# Designing a minibinder against a GIY-YIG nuclease family protein

The target is a GIY-YIG nuclease family protein from Alteromonadaceae.

Target sequence: MTTEKSASAWYLYMIENKYNHLYTGISTDWQRRFQEHSSDGKKTAKALKGKGPLQLLFCAQLEDHHFALQAEIWVKKQTRKTKLLLIAKQVEMPFKHTAIHSTKLKELTQGLL

Starting binder sequence: GGEDEEPEEKEMARLQFLDRLAELRRYVREAKDPRNRAFYRRMYRIAAAIYREWFGGDPDEALAQ

Folding the sequences together gives this model.
Amino acid sequence: MTTEKSASAWYLYMIENKYNHLYTGISTDWQRRFQEHSSDGKKTAKALKGKGPLQLLFCAQLEDHHFALQAEIWVKKQTRKTKLLLIAKQVEMPFKHTAIHSTKLKELTQGLL
Amino acid sequence: GGEDEEPEEKEMARLQFLDRLAELRRYVREAKDPRNRAFYRRMYRIAAAIYREWFGGDPDEALAQ
Repeated sequence: MTTEKSASAWYLYMIENKYNHLYTGISTDWQRRFQEHSSDGKKTAKALKGKGPLQLLFCAQLEDHHFALQAEIWVKKQTRKTKLLLIAKQVEMPFKHTAIHSTKLKELTQGLL
Repeated sequence: GGEDEEPEEKEMARLQFLDRLAELRRYVREAKDPRNRAFYRRMYRIAAAIYREWFGGDPDEALAQ
């Protein structure tokens, strides 16, 4: 009885490149996706190629794929200032979400670089 | 954002929007549930409107290349 809406969790993430530009994406597997982006290979987003080292600054679980898509578009609309406030947890996305603590993100990505 | 106005950062944002728009078109094409298909079409229209506002031009033409 696995339904398409509950098969896996969806995450929104923000990555900073070497120029401090912020990239926003969504994935069911944020760790694998960060590795793909950091590898600077075929699976790296075009916007991130050649822009390493990368830092994963924000990651939050959304309710499902539909909310993840809505959240991604909403975040991409925001100014750099607002994105930094989201990363610092001074403002919240207008979607139910659970942010992964920054210390956990550092631990989980440290071996990937 | 608006205060960063670097050409490279704006181009990065434009490419990110185009990648998402391309995926949304694929989702519309591949969706089996009419409700999901309608949702993806709506998200496409919203993202395309933002693209026109921020970058100008027609994203449908950009994707056709």

Every structure here, and every verdict on whether a replacement helps or harms binding, comes from computation rather than measurement.

## 1. R20E and N36D

Q: What happens when R20E in the binder's first helix is combined with N36D in its second?

A: Predicted binding is reduced relative to the starting design, which remains the reference. Both replacements add negative charge, but neither design can be placed reliably on the target, so there are no contacts to explain the result.

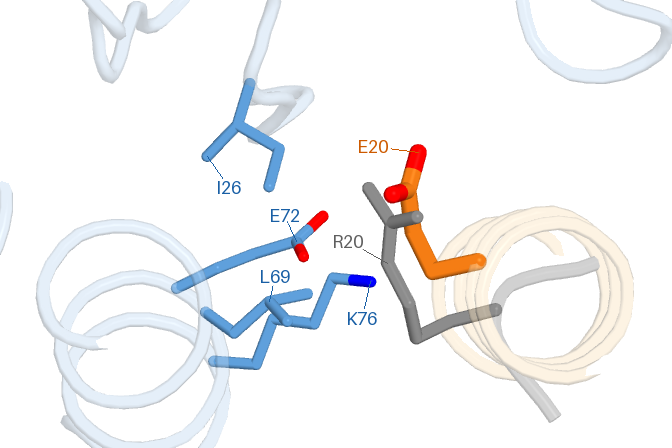
R20E near target Ile26, Leu69, Glu72 and Lys76, with the old side chain gray, the new one orange and target residues blue. In every panel, a dashed line is a polar contact in that particular model; only those that persist from model to model count as bonds in the text.

## 2. E8K and N36F

Q: How does the binder fare with E8K in the first helix and N36F in the second?

A: This variant scores below the reference and is set aside. One replacement reverses a charge and the other exchanges a small amide for an aromatic ring. The binding mode is still uncertain, and their effects cannot be separated.

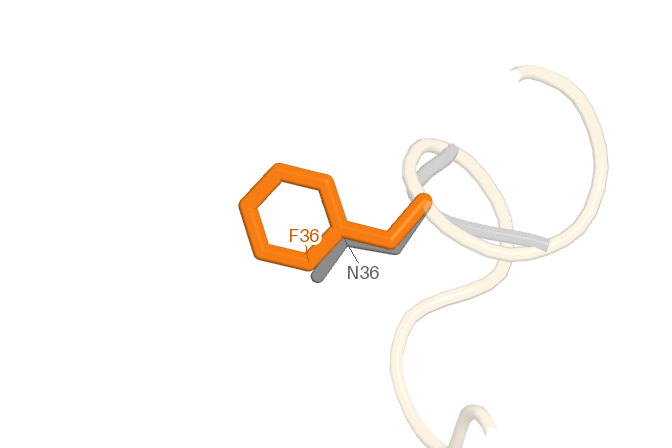
N36F, with the old binder laid onto the new pose and no target residue near enough to draw.

## 3. E9K and M12V

Q: What do E9K and M12V, about a turn apart in the first helix, do together?

A: Computed binding goes down, so neither is kept. Lysine reverses the charge at binder position 9, while valine is shorter than methionine and less comfortable in a helix. Either could matter, but the models are too uncertain to tell.

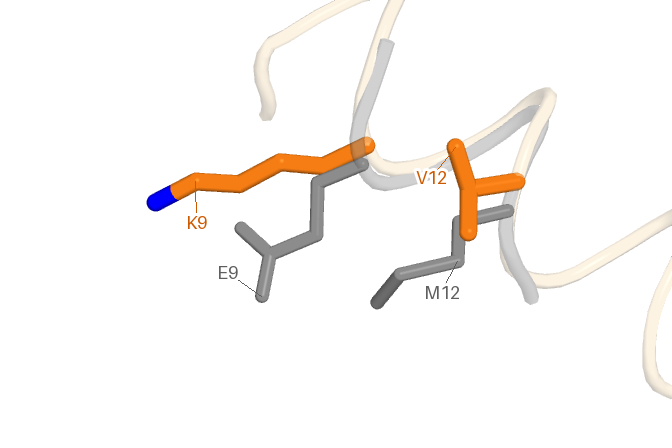
M12V and E9K, with the old binder laid onto the new pose and no target residue within drawing range.

## 4. F39V

Q: What is the effect of F39V, a smaller hydrophobic residue in the second helix?

A: The replacement is predicted to be deleterious, and the binder keeps Phe39. Valine offers less surface than a phenyl ring, which may be the cost, although neither design has a dependable position on the target.

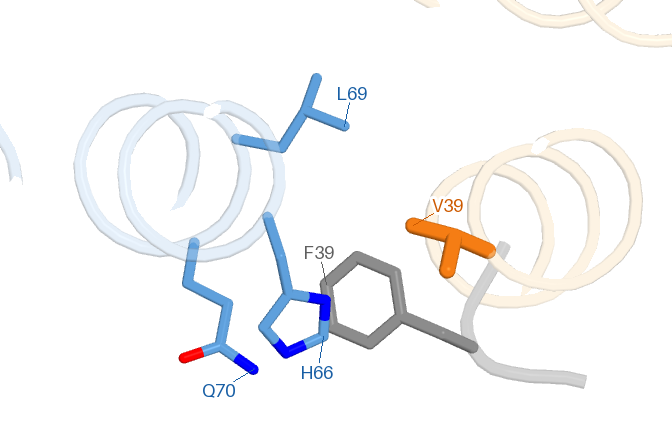
F39V beside target His66, Leu69 and Gln70.

## 5. E6D

Q: What comes of E6D, which shortens an acidic side chain in the loop before the first helix?

A: Predicted binding is greatly improved, and this variant becomes the reference. The binder now has a well-defined pose, in which its Asp6 forms a hydrogen bond to His21 on a strand of the target.

A carboxylate is a good partner for a histidine ring that donates a hydrogen bond. Still, the whole interface has come into focus at once, so this one bond need not account for the gain.

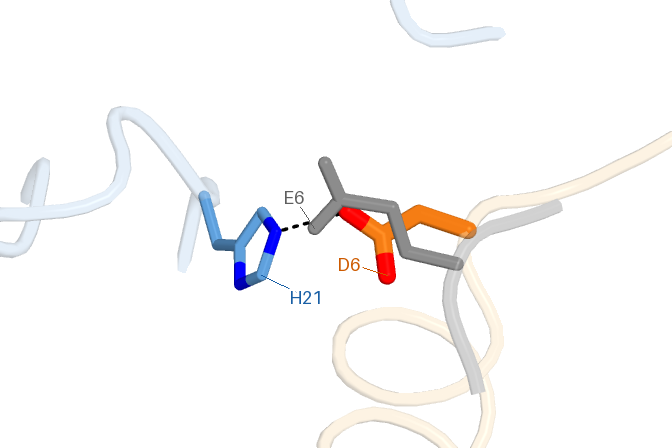
E6D next to target His21.

## 6. A13M

Q: How does A13M, a longer side chain in the first helix, affect the design?

A: The variant is predicted to bind more tightly and takes over as the reference. Binder Ala13 makes no consistent contact, whereas Met13 reaches target Lys76. Lysine has a long hydrocarbon stem beneath its charged tip, and a flexible methionine can lie along it.

That added packing plausibly explains the gain, which comes even though binder Glu9 loses a salt bridge to target Arg80.

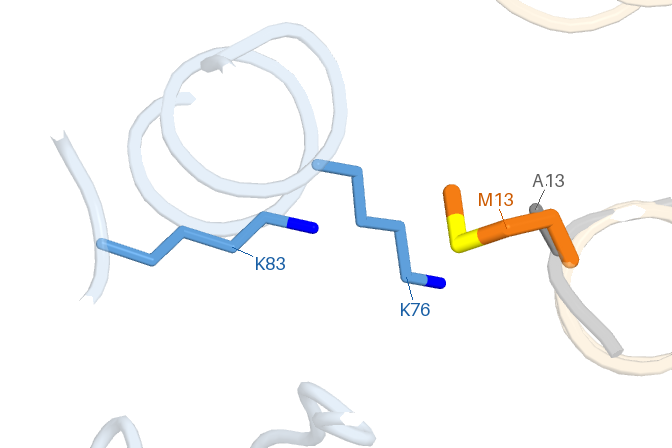
A13M with target Lys76 and Lys83.

## 7. E9R

Q: What does the charge reversal E9R do in the first helix?

A: Computed binding goes down sharply, and Glu9 stays. In the reference, this binder glutamate rests against target His21. With arginine there, the binder no longer settles into a reliable pose.

Target Arg80, the glutamate's earlier salt-bridge partner, may repel a positive side chain. That reading is also compatible with the decline of the variant containing E9K.

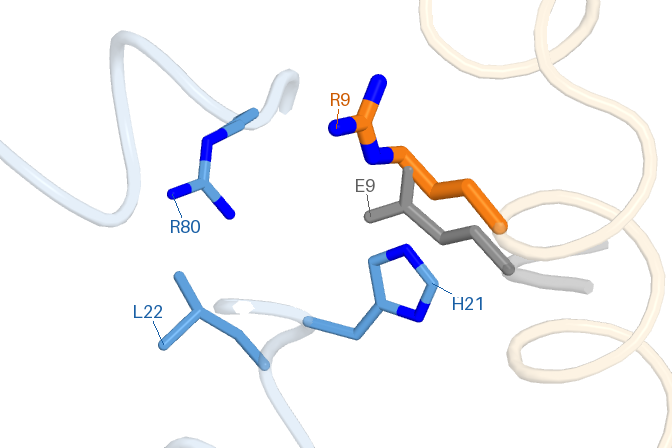
E9R among target His21, Leu22 and Arg80.

## 8. E5L and M12S

Q: What follows from pairing E5L in the opening loop with M12S in the first helix?

A: Predicted binding is improved, and both replacements enter the reference. Binder position 5 has no lasting contact as either residue. Binder Met12 lies against target His21, Leu22 and Ala47, while the smaller Ser12 only grazes target Ala47 and Lys51.

Elsewhere, binder Arg20 is no longer close to the like charge of target Lys76. Relief of that repulsion might outweigh the lost packing, but neither replacement can be credited individually.

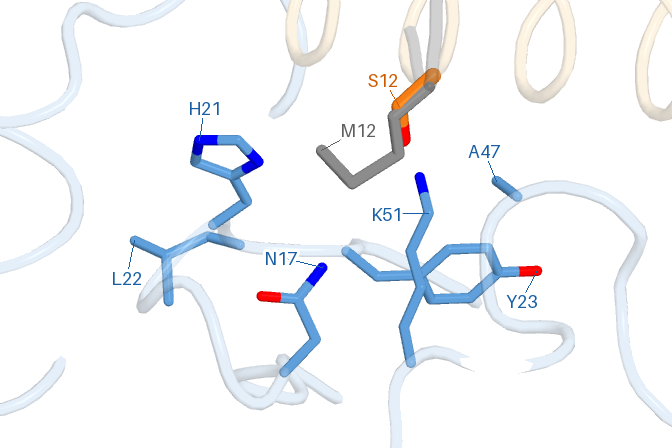
M12S surrounded by target Asn17, His21, Leu22, Tyr23, Ala47 and Lys51.

## 9. D6N

Q: What happens with D6N, which keeps the loop residue's size and removes its charge?

A: The variant is predicted to bind more weakly, so Asp6 is retained. The binder's hydrogen bond to target His21 gives way to a glancing contact. Asparagine has nearly the same shape as aspartate, which suggests that the negative charge is useful here.

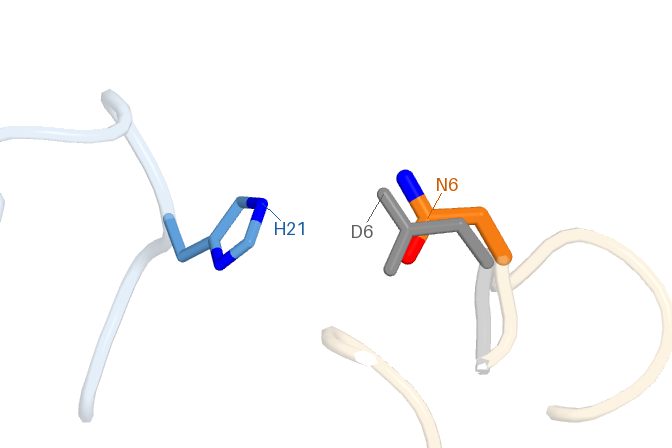
D6N alongside target His21.

## 10. F39Y

Q: How does the second helix respond to F39Y, the addition of one hydroxyl group?

A: This variant scores far below the reference and is dropped. Binder Phe39 nestles against His66, Leu69 and Gln70 on a target helix, while the tyrosine version has no trustworthy pose.

The site may lack room for the hydroxyl, or bury it without a partner. Taken with F39V, this points to a fairly specific fit for phenylalanine.

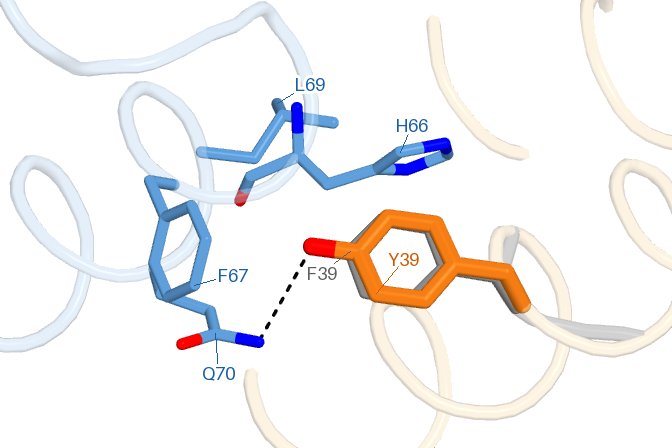
F39Y with target His66, Phe67, Leu69 and Gln70.

## 11. Y40L

Q: What is the result of Y40L, which trades a ring in the second helix for an aliphatic side chain?

A: The replacement is predicted to be strongly deleterious and is not kept. Binder Tyr40 covers target His65 and Leu69, and with leucine the placement of the whole binder becomes uncertain. A broad, flat ring can meet both a histidine and a leucine, and the shorter side chain probably cannot.

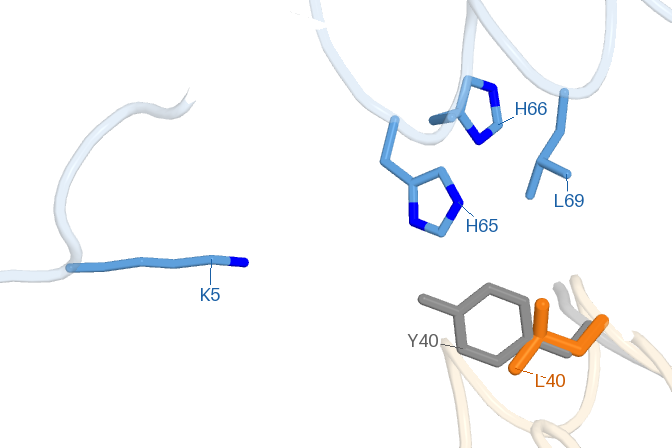
Y40L near target Lys5, His65, His66 and Leu69.

## 12. D6E

Q: What does D6E, a return to the starting residue, do in the present design?

A: Predicted binding is essentially unchanged, and the reference keeps Asp6. Binder Glu6 gives up the hydrogen bond to target His21 and finds no other regular partner, so that bond appears dispensable by now.

The contacts do not explain why the same choice mattered so much earlier. Perhaps the intervening replacements hold the pose. Since both acids outscore asparagine, charge may count for more than the bond.

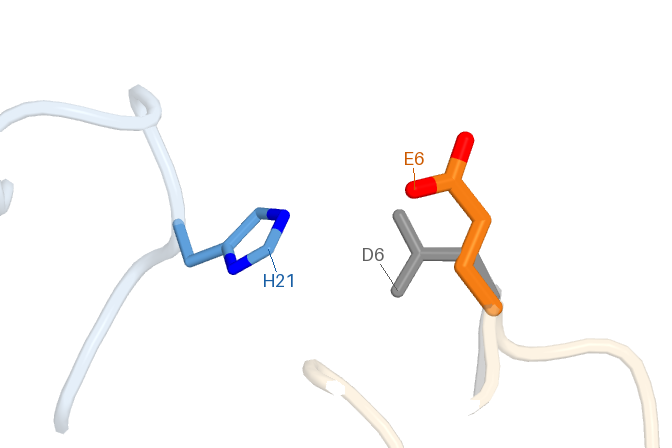
D6E and target His21.

## 13. A47W

Q: What happens when A47W puts a large ring system on the binder's second helix?

A: Computed binding drops steeply, and the reference stands. Binder Ala47 makes only light contact with target Ile73, and the tryptophan variant cannot be positioned with confidence. A light contact need not mean spare room: the indole may be too bulky to fit between the helices.

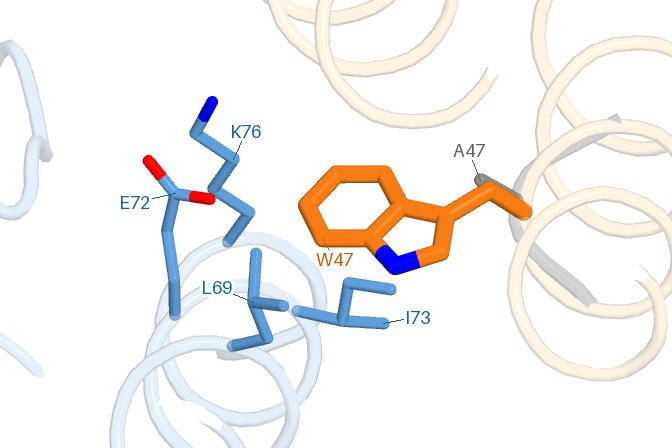
A47W laid onto the earlier design's pose, with target Leu69, Glu72, Ile73 and Lys76.

## 14. D4L and R20E

Q: How do D4L in the opening loop and R20E in the first helix fare together?

A: Predicted binding is reduced, and neither is carried forward. Binder position 4 has no regular contact before or after. Binder Arg20 lies against target Ile26 and Leu69 and forms a salt bridge with Glu72. Glu20 instead pairs with target Lys76, but presses against the like-charged Glu72.

Binder Met43 also loses target Leu69, while binder Tyr27 gains it and binder Gln16 adds a hydrogen bond to the backbone of target Leu22. Repulsion and lost packing at position 20 are likely costs, consistent with the first variant, although R20E is never tested alone.

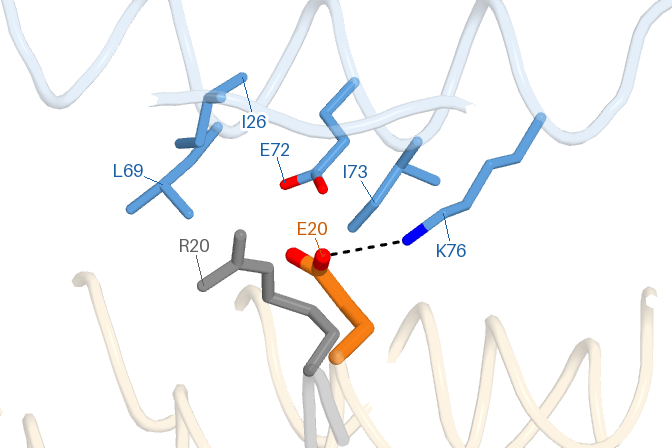
R20E amid target Ile26, Leu69, Glu72, Ile73 and Lys76.

## 15. Y40V

Q: What is the effect of Y40V, a short, branched side chain in the second helix?

A: The variant is predicted to bind much more weakly, so Tyr40 stays. The binder's packing against target His65 and Leu69 is replaced by an unreliable pose, as with leucine. The two results suggest that hydrophobicity alone is insufficient and that tyrosine's ring or reach matters.

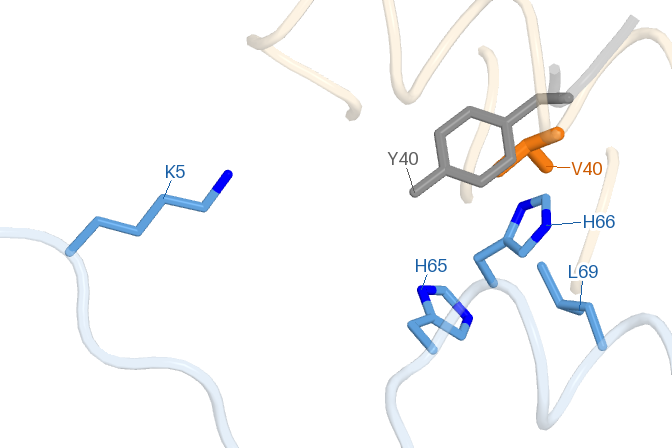
Y40V beside target Lys5, His65, His66 and Leu69.

## 16. D33S and D60A

Q: What comes of D33S, in the loop between the first two helices, together with D60A in the third helix?

A: Computed binding goes up, and the pair is adopted into the reference. Neither binder position engages the target consistently, before or after, so contacts do not account for the gain. Removing two negative charges could alter the overall electrostatics, and alanine suits a helix better than aspartate, but these are only possibilities.

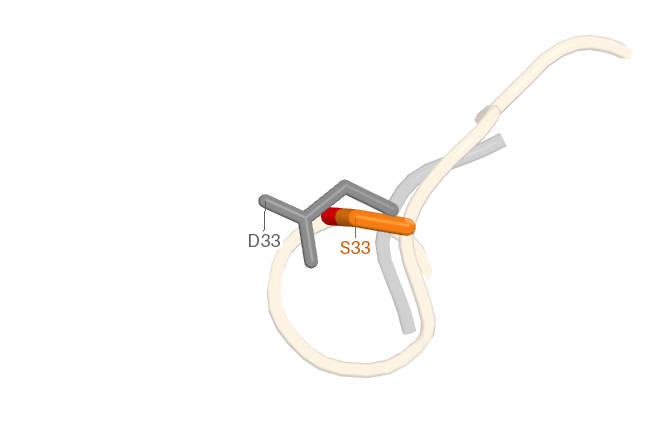
D33S, with no target residue close enough to appear.

## 17. F39Q

Q: How does F39Q, a flexible polar side chain in the second helix, compare?

A: It scores below the reference, and Phe39 is kept. In this reference the binder's ring touches target His66 and Gln70, whereas glutamine holds on to His66 alone. Binder Ile46 picks up a contact with target Ile73, apparently too little to compensate. As with valine and tyrosine, the likely problem is a poorer match than the plain phenyl ring.

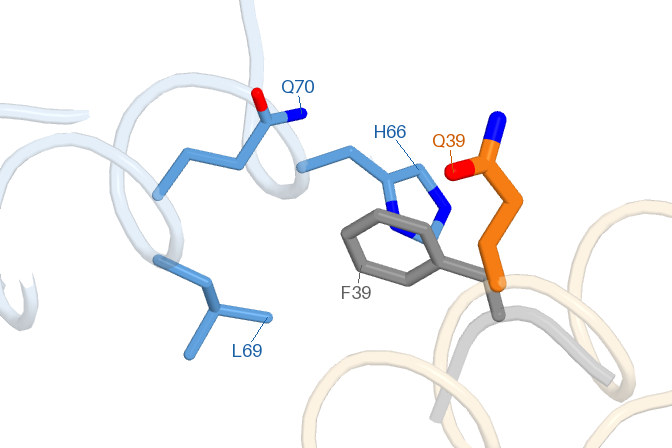
F39Q facing target His66, Leu69 and Gln70.

## What this target wants

The best design is variant 16, carrying E5L, E6D, M12S, A13M, D33S and D60A. It is predicted to bind far more tightly than the starting design, with a confidently modelled interface.

Final binder sequence: GGEDLDPEEKESMRLQFLDRLAELRRYVREAKSPRNRAFYRRMYRIAAAIYREWFGGDPAEALAQ

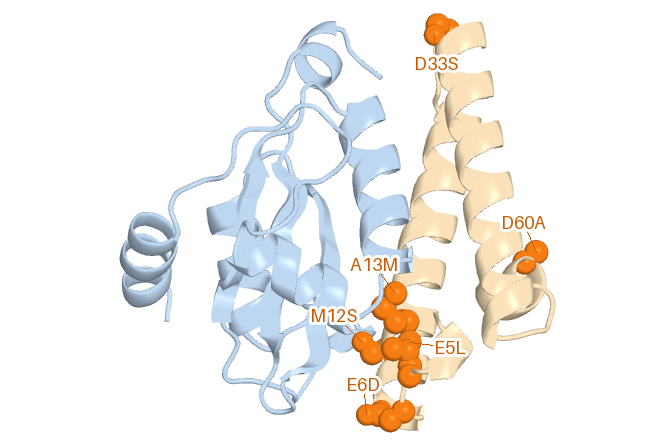
The final complex, with the target pale blue, the binder pale orange and side chains that differ from the start as orange spheres.

The predictions favor aromatic residues on the binder's second helix: Phe39 against target His66 and Gln70, and Tyr40 against target His65 and Leu69. Nearby, binder Leu24, Tyr27 and Met43 extend the packing over target His65, Leu69, Gln70 and Ile73, and binder Asn36 hydrogen-bonds to target His66. Binder Ile50 and Trp54 lie against target Lys77.

On the first helix, the models favor a long hydrophobic residue at position 13, where methionine joins Phe17 against target Lys76. Arg20 suits target Glu72 with its charge and target Ile26 and Leu69 with its stem. Binder Gln16 hydrogen-bonds to target Lys76 and the Thr24 backbone, and binder Leu15 meets target Lys46 and Ala47. Binder Glu8 and Glu9 sit against target His21, with Glu8 also forming a salt bridge to target Lys51. Several of these positions are never varied, so their roles rest on the modelled structure alone.

The predictions also favor an acid at binder position 6, though its hydrogen bond is absent from the final interface. They argue against positive charge at position 9, bulk at 47, valine, tyrosine or glutamine at 39, and smaller aliphatic residues at 40. An acid at position 20 looks unfavorable too, on the weaker evidence of paired replacements.